# Antibody Fv substitutions against an ABM domain-containing protein

Target, an ABM domain-containing protein from Alphaproteobacteria: MSYPHIISLIGYFTIPAENASAFRKNCEKMVALRDKEPGHLASAYSFDDNGGAVSREDYVSADAIIEHMKIGAHVFESTKALVEITGVEVHGPRDELEKLRGTLEPMQPRFFVTEYGFRR

Starting Fv: VH: EVQLVQSGAEVKKPGASVKVSCKASGYTNAFSTLHWVRQAPGQGLEWIGGIKIFFGLPKYRQKFQGRVTMTADTSTSTVYMELSSLRSEDTAVYYCARKLNKPFTPRLSDGKLVWGQGTLVTVSS VL: DVQVTQSPSSLSASVGDRVTITCRSSQSLLLSKGKYRLSWYLHKPGKAPQLLIYEASKRASGVPDRFSGSGSGTDFTLTISSLQPEDFATYYCMQIYLETMTFGQGTKVEIK

Predicted structure:
Amino acid sequence: MSYPHIISLIGYFTIPAENASAFRKNCEKMVALRDKEPGHLASAYSFDDNGGAVSREDYVSADAIIEHMKIGAHVFESTKALVEITGVEVHGPRDELEKLRGTLEPMQPRFFVTEYGFRR
Amino acid sequence: EVQLVQSGAEVKKPGASVKVSCKASGYTNAFSTLHWVRQAPGQGLEWIGGIKIFFGLPKYRQKFQGRVTMTADTSTSTVYMELSSLRSEDTAVYYCARKLNKPFTPRLSDGKLVWGQGTLVTVSS
Amino acid sequence: DVQVTQSPSSLSASVGDRVTITCRSSQSLLLSKGKYRLSWYLHKPGKAPQLLIYEASKRASGVPDRFSGSGSGTDFTLTISSLQPEDFATYYCMQIYLETMTFGQGTKVEIK
Repeated sequence: MSYPHIISLIGYFTIPAENASAFRKNCEKMVALRDKEPGHLASAYSFDDNGGAVSREDYVSADAIIEHMKIGAHVFESTKALVEITGVEVHGPRDELEKLRGTLEPMQPRFFVTEYGFRR
Repeated sequence: EVQLVQSGAEVKKPGASVKVSCKASGYTNAFSTLHWVRQAPGQGLEWIGGIKIFFGLPKYRQKFQGRVTMTADTSTSTVYMELSSLRSEDTAVYYCARKLNKPFTPRLSDGKLVWGQGTLVTVSS
Repeated sequence: DVQVTQSPSSLSASVGDRVTITCRSSQSLLLSKGKYRLSWYLHKPGKAPQLLIYEASKRASGVPDRFSGSGSGTDFTLTISSLQPEDFATYYCMQIYLETMTFGQGTKVEIK
């Protein structure tokens, strides 16, 4: 059985304590962009108690990720000043991941081909 | 293992510019910052600035704002620092340094710095 | 801008002495609960700076047990419990905040 045709983008953040509120505000701004991005299926920002955060984002396609990068660019630029980004992962079907290699190459993401799973 | 190799020593006249390079080997983390630090004779360590390599976003100590430019060439893993309008007090050993962070972890850390070997810049008339 | 100030600027000591160096920050260096973004470095002429302590209190790999760090908020201390001949050097506190690095002015530890 295979996971539905969904691409997941995972981001890893470290956040200085004094920037936690501003970062959360930027998370709210990112989530609010969903109405402009029909291909952005889900977005969640999760926090530990030690200044760490992880974003988990699901998209219908590689093109939806590229569109999000355009629409969210101004919020992302603001976020870069608040935090250290320590990595990016992309999970999904092989053919969709191959569409992203050139575009995402400067970010040096890890790619994971999804082989098992389900979604209701 | 990460190593930082800097360009060789420079001798310059007052008013000139100097461009020092710092090449990383073994590095793949596009989100890290490369810092420049100097030590003039008889002085302490002084941060000049840093640049986020992939994003090309420099930050400079206010003292150097307007005289320093930092750039990065991600294709060669090389960062450059150019200091203009040189004065005799700019004579120093210039170091590049980079945080050794584990990628793909949300852990906060000061990190351990990897240092280049240093570049002596001498400014004399 | 975050400023860090060391005390003393220099000190004279003998082998075996306990040495204490302080660092005060212009603002809190809190990173997360119980963790502070303050490091201590040892620097000798002709060599790159050597990390001793990170996160205010954690010893770097290969650093002898005689080196310890403590403190919280804005006030931090490096202690050398029993000074050895190789410990005569200049010591710096340092912090990094959003990729901005600040060094203290240094404390020179000289042989008496």

The target site spans strand residues Tyr12 to Thr14 and Glu84 to Glu89, loops around Pro16 and Asn50, and helical patches around Lys80 and Met107. Binder residues carry H: (heavy) or L: (light), and target residues have no prefix. Numbering is sequential along each chain.

All structures and binding effects here are computed and would need confirming by experiment. Each mutant is built on the template, the best design so far. The first template is the starting Fv, which has no reliably predicted binding position.

## 1. H:A30P and H:L108F

Together, H:A30P and H:L108F greatly improve predicted affinity, and the mutant becomes the template. The Fv now adopts a defined pose, with H:Phe108 in CDR-H3 lying against Thr14, Ile15, Pro16 and Gly51. H:Pro30 in CDR-H1 makes no lasting contact. An aromatic ring plausibly suits this uncharged patch, but this mutant cannot separate the two substitutions.

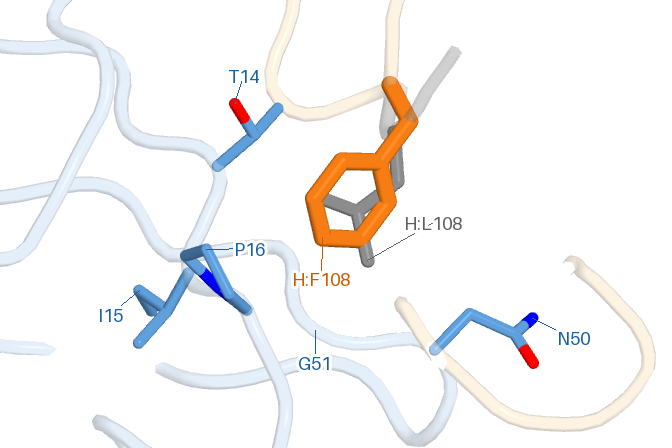
H:L108F, with the old side chain gray, the new one orange, and target residues Thr14, Ile15, Pro16, Asn50 and Gly51 blue. These views use one predicted model apiece and draw its polar contacts as dashes; a bond that most other predictions lack is treated as absent in the text.

## 2. H:G111R

H:G111R seems to hurt modelled binding badly, so the template stays. Neither residue holds a target contact at this CDR-H3 position. Elsewhere, H:Phe31 gains Val88, but L:Leu31 loses its packing against Pro16 and its backbone hydrogen bond with Ala17. Glycine may permit a loop shape that arginine disfavors.

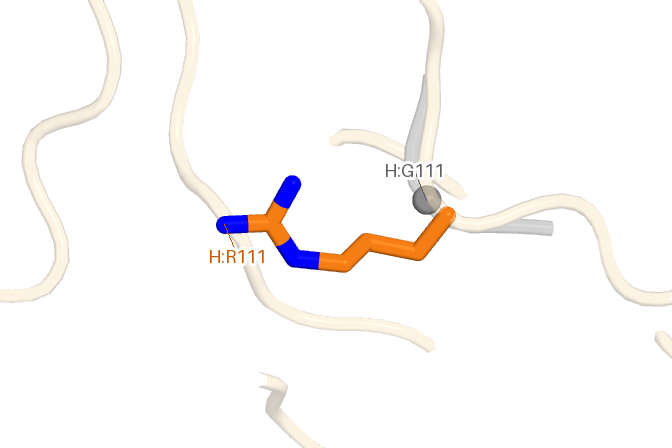
H:G111R, with no target residue near enough to draw.

## 3. H:R107G

With H:R107G, predicted binding moves downward, and the substitution is dropped. H:Arg107 in CDR-H3 only grazes Thr14, whereas the glycine backbone hydrogen-bonds to Phe13 and Thr14. Other contacts appear too, but L:Leu31 again loses Pro16 and Ala17. That loss, or the cost of ordering a more flexible loop, may outweigh the gains.

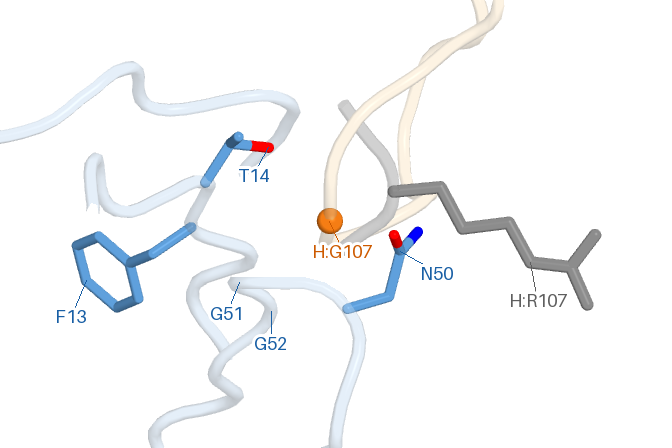
H:R107G beside Phe13, Thr14 and Asn50 to Gly52.

## 4. H:F54Y, H:P106N and H:R107T

If H:F54Y, H:P106N and H:R107T are introduced, binding is expected to weaken, so none is kept. H:Tyr54 in CDR-H2 retains Gln108 and adds Pro106. H:Asn106 trades Val54 packing for a hydrogen bond to Asp48, while H:Thr107 still only brushes Thr14. A salt bridge from L:Arg37 to Glu18 disappears, which may contribute, but no single substitution can be blamed.

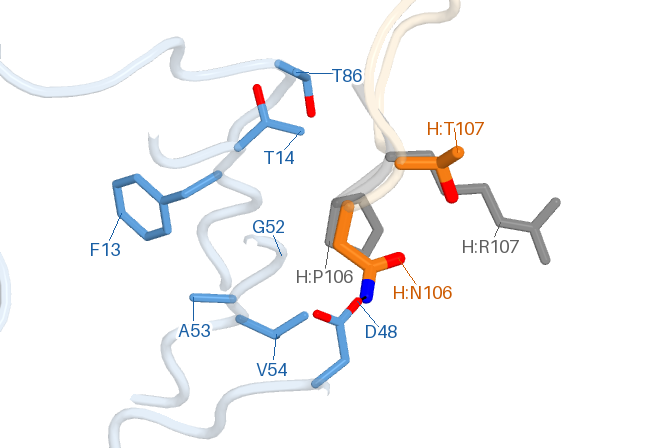
H:P106N and H:R107T near Thr14, Asp48, Gly52 and Val54.

## 5. H:P106T

With H:P106T in place, the Fv is predicted to engage the target better, and this mutant becomes the template. Proline touches Gly52 and Val54, while threonine keeps only Gly52. However, neighboring H:Thr105 now rests against Thr86. Releasing proline's backbone constraint may let CDR-H3 settle along that strand.

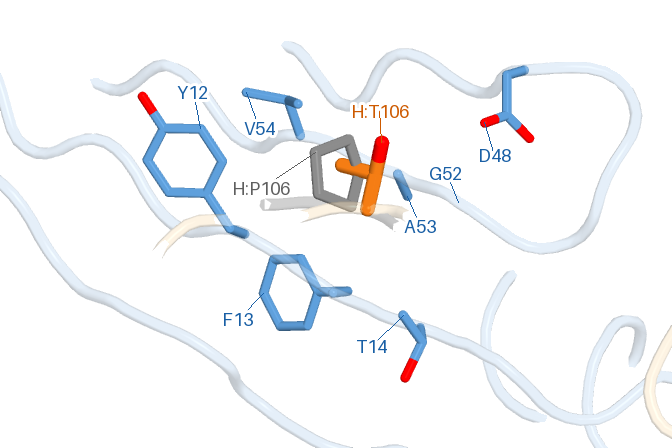
H:P106T among Tyr12 to Thr14, Asp48 and Gly52 to Val54.

## 6. H:G111R

On the updated template, H:G111R sharply weakens predicted affinity and is discarded. The arginine again finds no stable partner. Contacts form with Met107 and Lys80, but H:Phe31 leaves Thr86 and Gly87, and L:Leu31 leaves Pro16. These scattered changes suggest an indirect effect through loop shape.

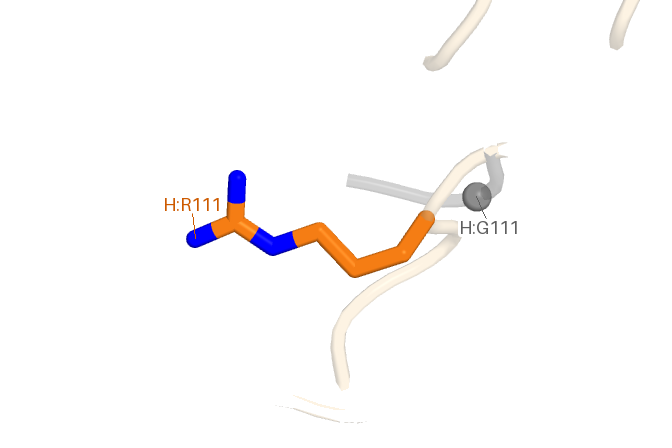
H:G111R, with the old binder laid onto the new pose and no target residue within drawing range.

## 7. H:F104W

H:F104W appears to hurt computed binding, leaving the template unchanged. H:Phe104 in CDR-H3 sits against Tyr12, Gly87, Val88, Glu89 and Arg110, and its backbone pairs with that of Thr86. Tryptophan keeps the pairing and adds a hydrogen bond to the Val88 backbone, but loses packing with Val88 and Glu89. The larger ring probably fits this surface less closely.

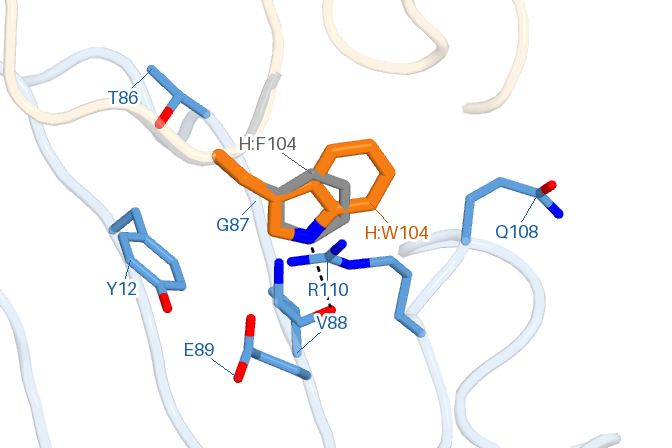
H:F104W with Tyr12, Thr86 to Glu89 and Arg110.

## 8. H:F108L

For the reversion H:F108L, the predicted direction of binding is downward, so phenylalanine stays. Leucine reaches Thr14, Ile15 and Gly51 but misses Pro16, and L:Leu31 loses Pro16 and Ala17. This isolates a contribution from H:Phe108, consistent with the tendency of aromatic rings to stack against proline.

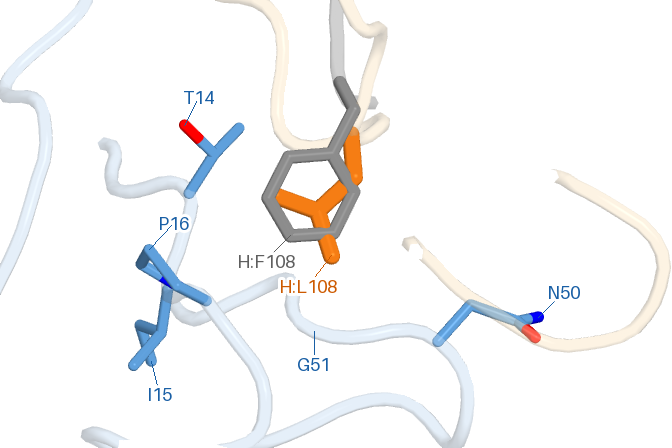
H:F108L beside Thr14 to Pro16, Asn50 and Gly51.

## 9. H:N29Q and H:F108K

Introducing H:N29Q and H:F108K is expected to weaken binding greatly, and neither is retained. H:Gln29 in CDR-H1 loses asparagine's marginal contact with Thr86. H:Lys108 hydrogen-bonds to the Ile15 backbone but gives up packing against Thr14, Ile15 and Pro16, and L:Leu31 lets go of Pro16 and Ala17. A flexible, charged chain seems a poor replacement for the ring, although H:N29Q may share the cost.

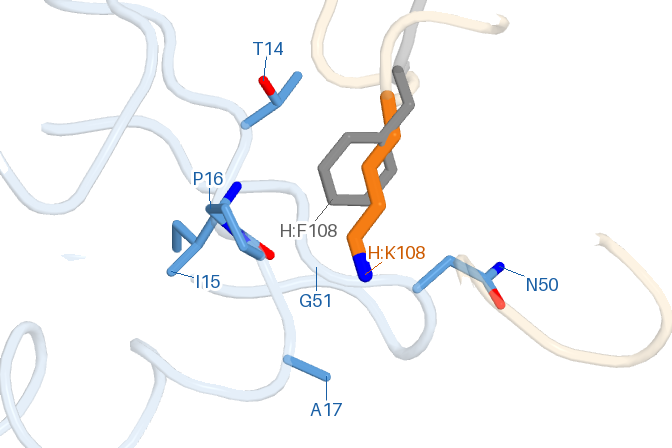
H:F108K beside Thr14 to Ala17, Asn50 and Gly51.

## 10. H:F104G, H:T105S and L:K35I

With H:F104G, H:T105S and L:K35I, modelled engagement is worse than with the template, which stands. H:Gly104 and H:Ser105 preserve the backbone hydrogen bonds to Thr86, but all packing at both positions vanishes. L:Ile35 in CDR-L1, like the lysine, has no persistent contact. H:Asp110 also comes close to the like-charged Glu84. Lost packing and repulsion are both plausible causes.

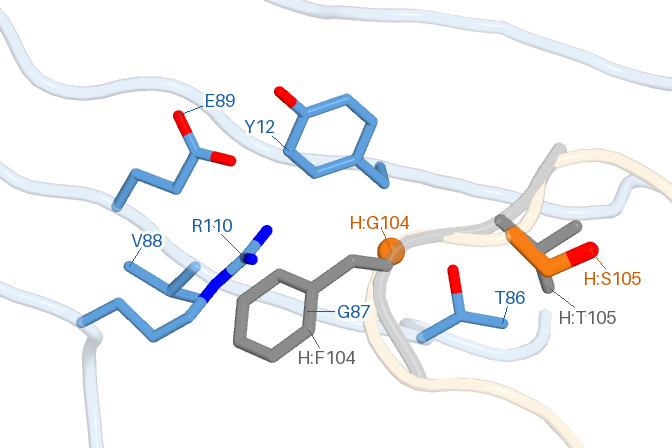
H:F104G and H:T105S with Tyr12, Thr86 to Glu89 and Arg110.

## 11. H:N101I, H:K112R and L:S32A

H:N101I, H:K112R and L:S32A improve predicted affinity, and all three enter the template. In CDR-H3, H:Ile101 exchanges a hydrogen bond to Glu84 for packing against Thr86, whose methyl group offers a nonpolar partner. H:Arg112, like the lysine, holds no contact. In CDR-L1, L:Ala32 only skims Ala17 and Asn50, where serine packed against the latter. The backbones of L:Lys33 and H:Phe55 gain hydrogen bonds to Asn50 and Lys80, respectively. Credit belongs to the set.

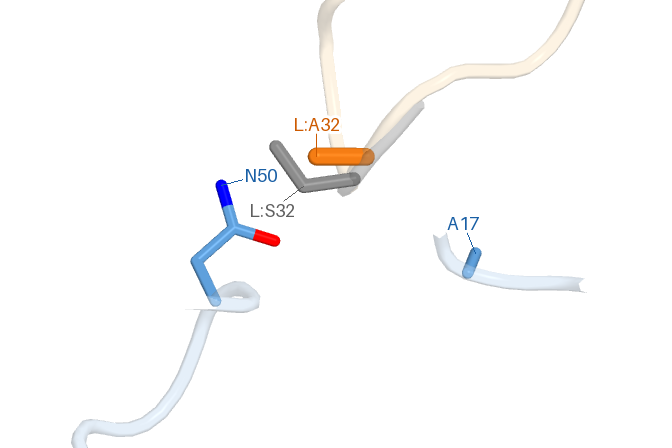
L:S32A next to Ala17 and Asn50.

## 12. H:F54L

H:F54L seems to matter little for predicted binding, and the template keeps phenylalanine. Leucine covers the same Pro106 and Met107 and adds Gln108, while H:Phe55 loses its hydrogen bond to Lys80. A nonpolar side chain apparently serves here without being aromatic.

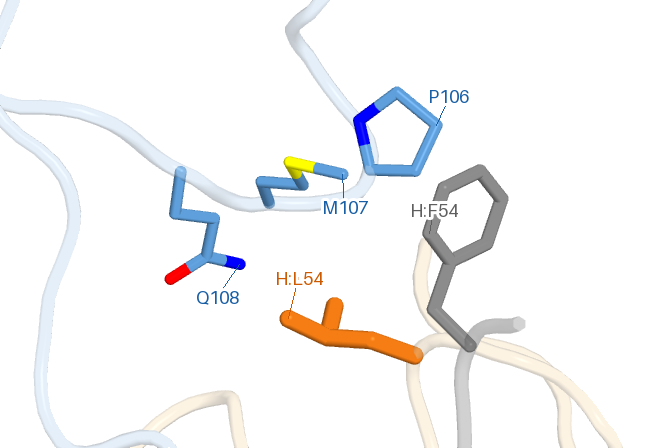
H:F54L beside Pro106, Met107 and Gln108.

## 13. H:N29F, H:T105S and H:G111R

H:N29F, H:T105S and H:G111R send computed binding downward and are not carried forward. H:Phe29 forfeits asparagine's hydrogen bond to the Ile85 backbone. H:Ser105, lacking threonine's methyl group, loses packing with Thr86, and H:Arg111 again has no steady partner. Any of the three could contribute.

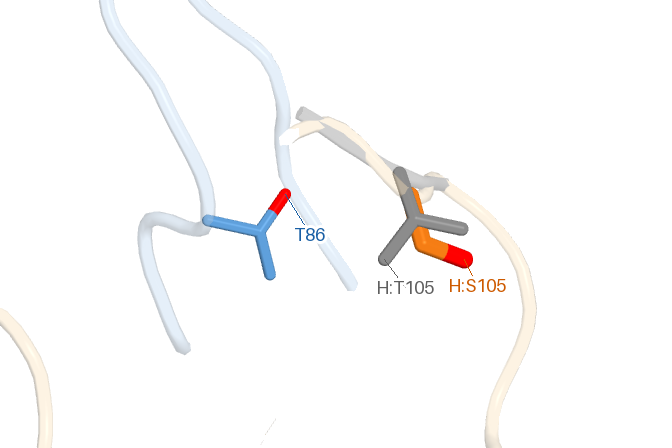
H:T105S next to Thr86.

## 14. L:A32V

If L:A32V is introduced, binding is expected to stay about the same, so alanine remains. Valine packs more fully against Asn50, but the hydrogen bonds from L:Lys33 to Asn50 and from H:Phe55 to Lys80 disappear. The gain and losses may cancel.

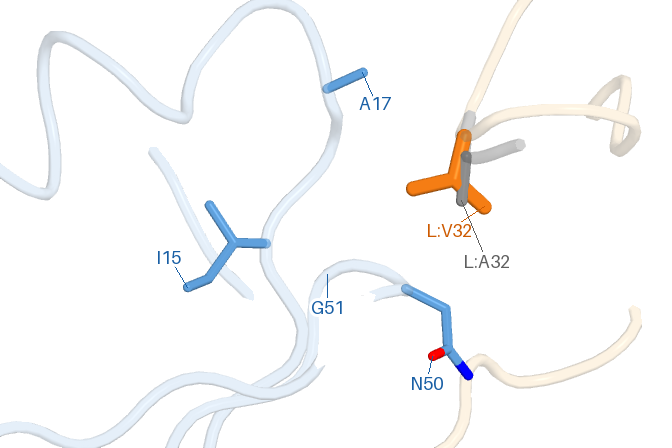
L:A32V near Ile15, Ala17, Asn50 and Gly51.

## 15. H:F31Y, H:F55L and H:F108P

With H:F31Y, H:F55L and H:F108P in place, predicted engagement is worse, and the template is retained. H:Tyr31 in CDR-H1 adds hydrogen bonds to the Val88 and Met107 backbones. However, H:Leu55 in CDR-H2 loses Phe76 and Met107, keeping only its Lys80 packing. H:Pro108 merely brushes Thr14 and Asn50, and L:Leu31 loses Pro16 and Ala17. Removing two rings probably costs more than the new bonds return.

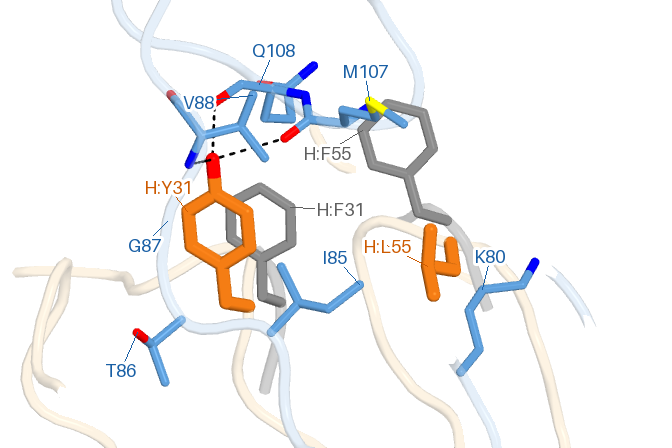
H:F31Y and H:F55L near Lys80, Ile85 to Val88 and Met107, with the old binder laid onto the new pose.

## The resulting design

The best design overall is mutant 11, which carries H:A30P, H:N101I, H:P106T, H:L108F, H:K112R and L:S32A. Its interface is confidently modelled, and its predicted binding is far better than that of the starting Fv.

Final Fv: VH: EVQLVQSGAEVKKPGASVKVSCKASGYTNPFSTLHWVRQAPGQGLEWIGGIKIFFGLPKYRQKFQGRVTMTADTSTSTVYMELSSLRSEDTAVYYCARKLIKPFTTRFSDGRLVWGQGTLVTVSS VL: DVQVTQSPSSLSASVGDRVTITCRSSQSLLLAKGKYRLSWYLHKPGKAPQLLIYEASKRASGVPDRFSGSGSGTDFTLTISSLQPEDFATYYCMQIYLETMTFGQGTKVEIK

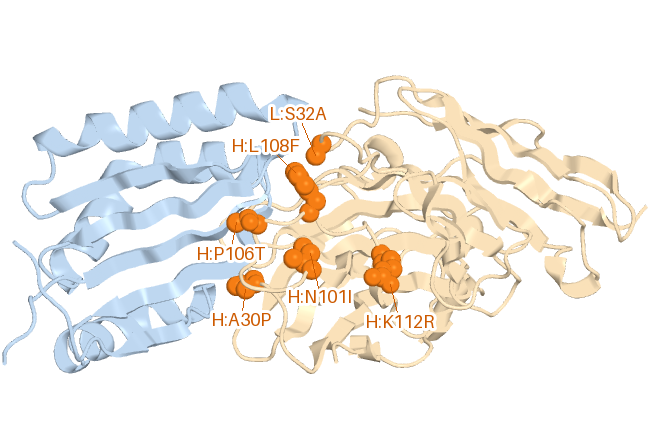
The final complex, with the target pale blue, the binder pale orange and side chains that differ from the start as orange spheres.

## What this target wants

The predictions favor nonpolar packing supported by backbone hydrogen bonds in three areas. At the Pro16 loop, they prefer H:Phe108 to leucine, and mutants with lysine or proline there also fare worse. L:Leu31, L:Tyr97 and L:Leu98 pack around the same proline.

Along the Glu84 to Glu89 strand, they favor H:Phe104, with branched H:Thr105 and H:Ile101 against Thr86, although the latter two are only varied in combinations. H:Lys99 adds a salt bridge to Glu84, and nearby H:Thr106 is preferred to proline.

Around Lys80 and Met107, H:Pro30, H:Phe31, H:Phe54 and H:Phe55 supply hydrophobic cover, with H:Leu54 about as good as the phenylalanine.

The predictions argue against enlarging or removing the H:Phe104 ring, and against trading packing for extra hydrogen bonds. They also favor keeping H:Arg107 and especially H:Gly111, even though neither makes much direct contact.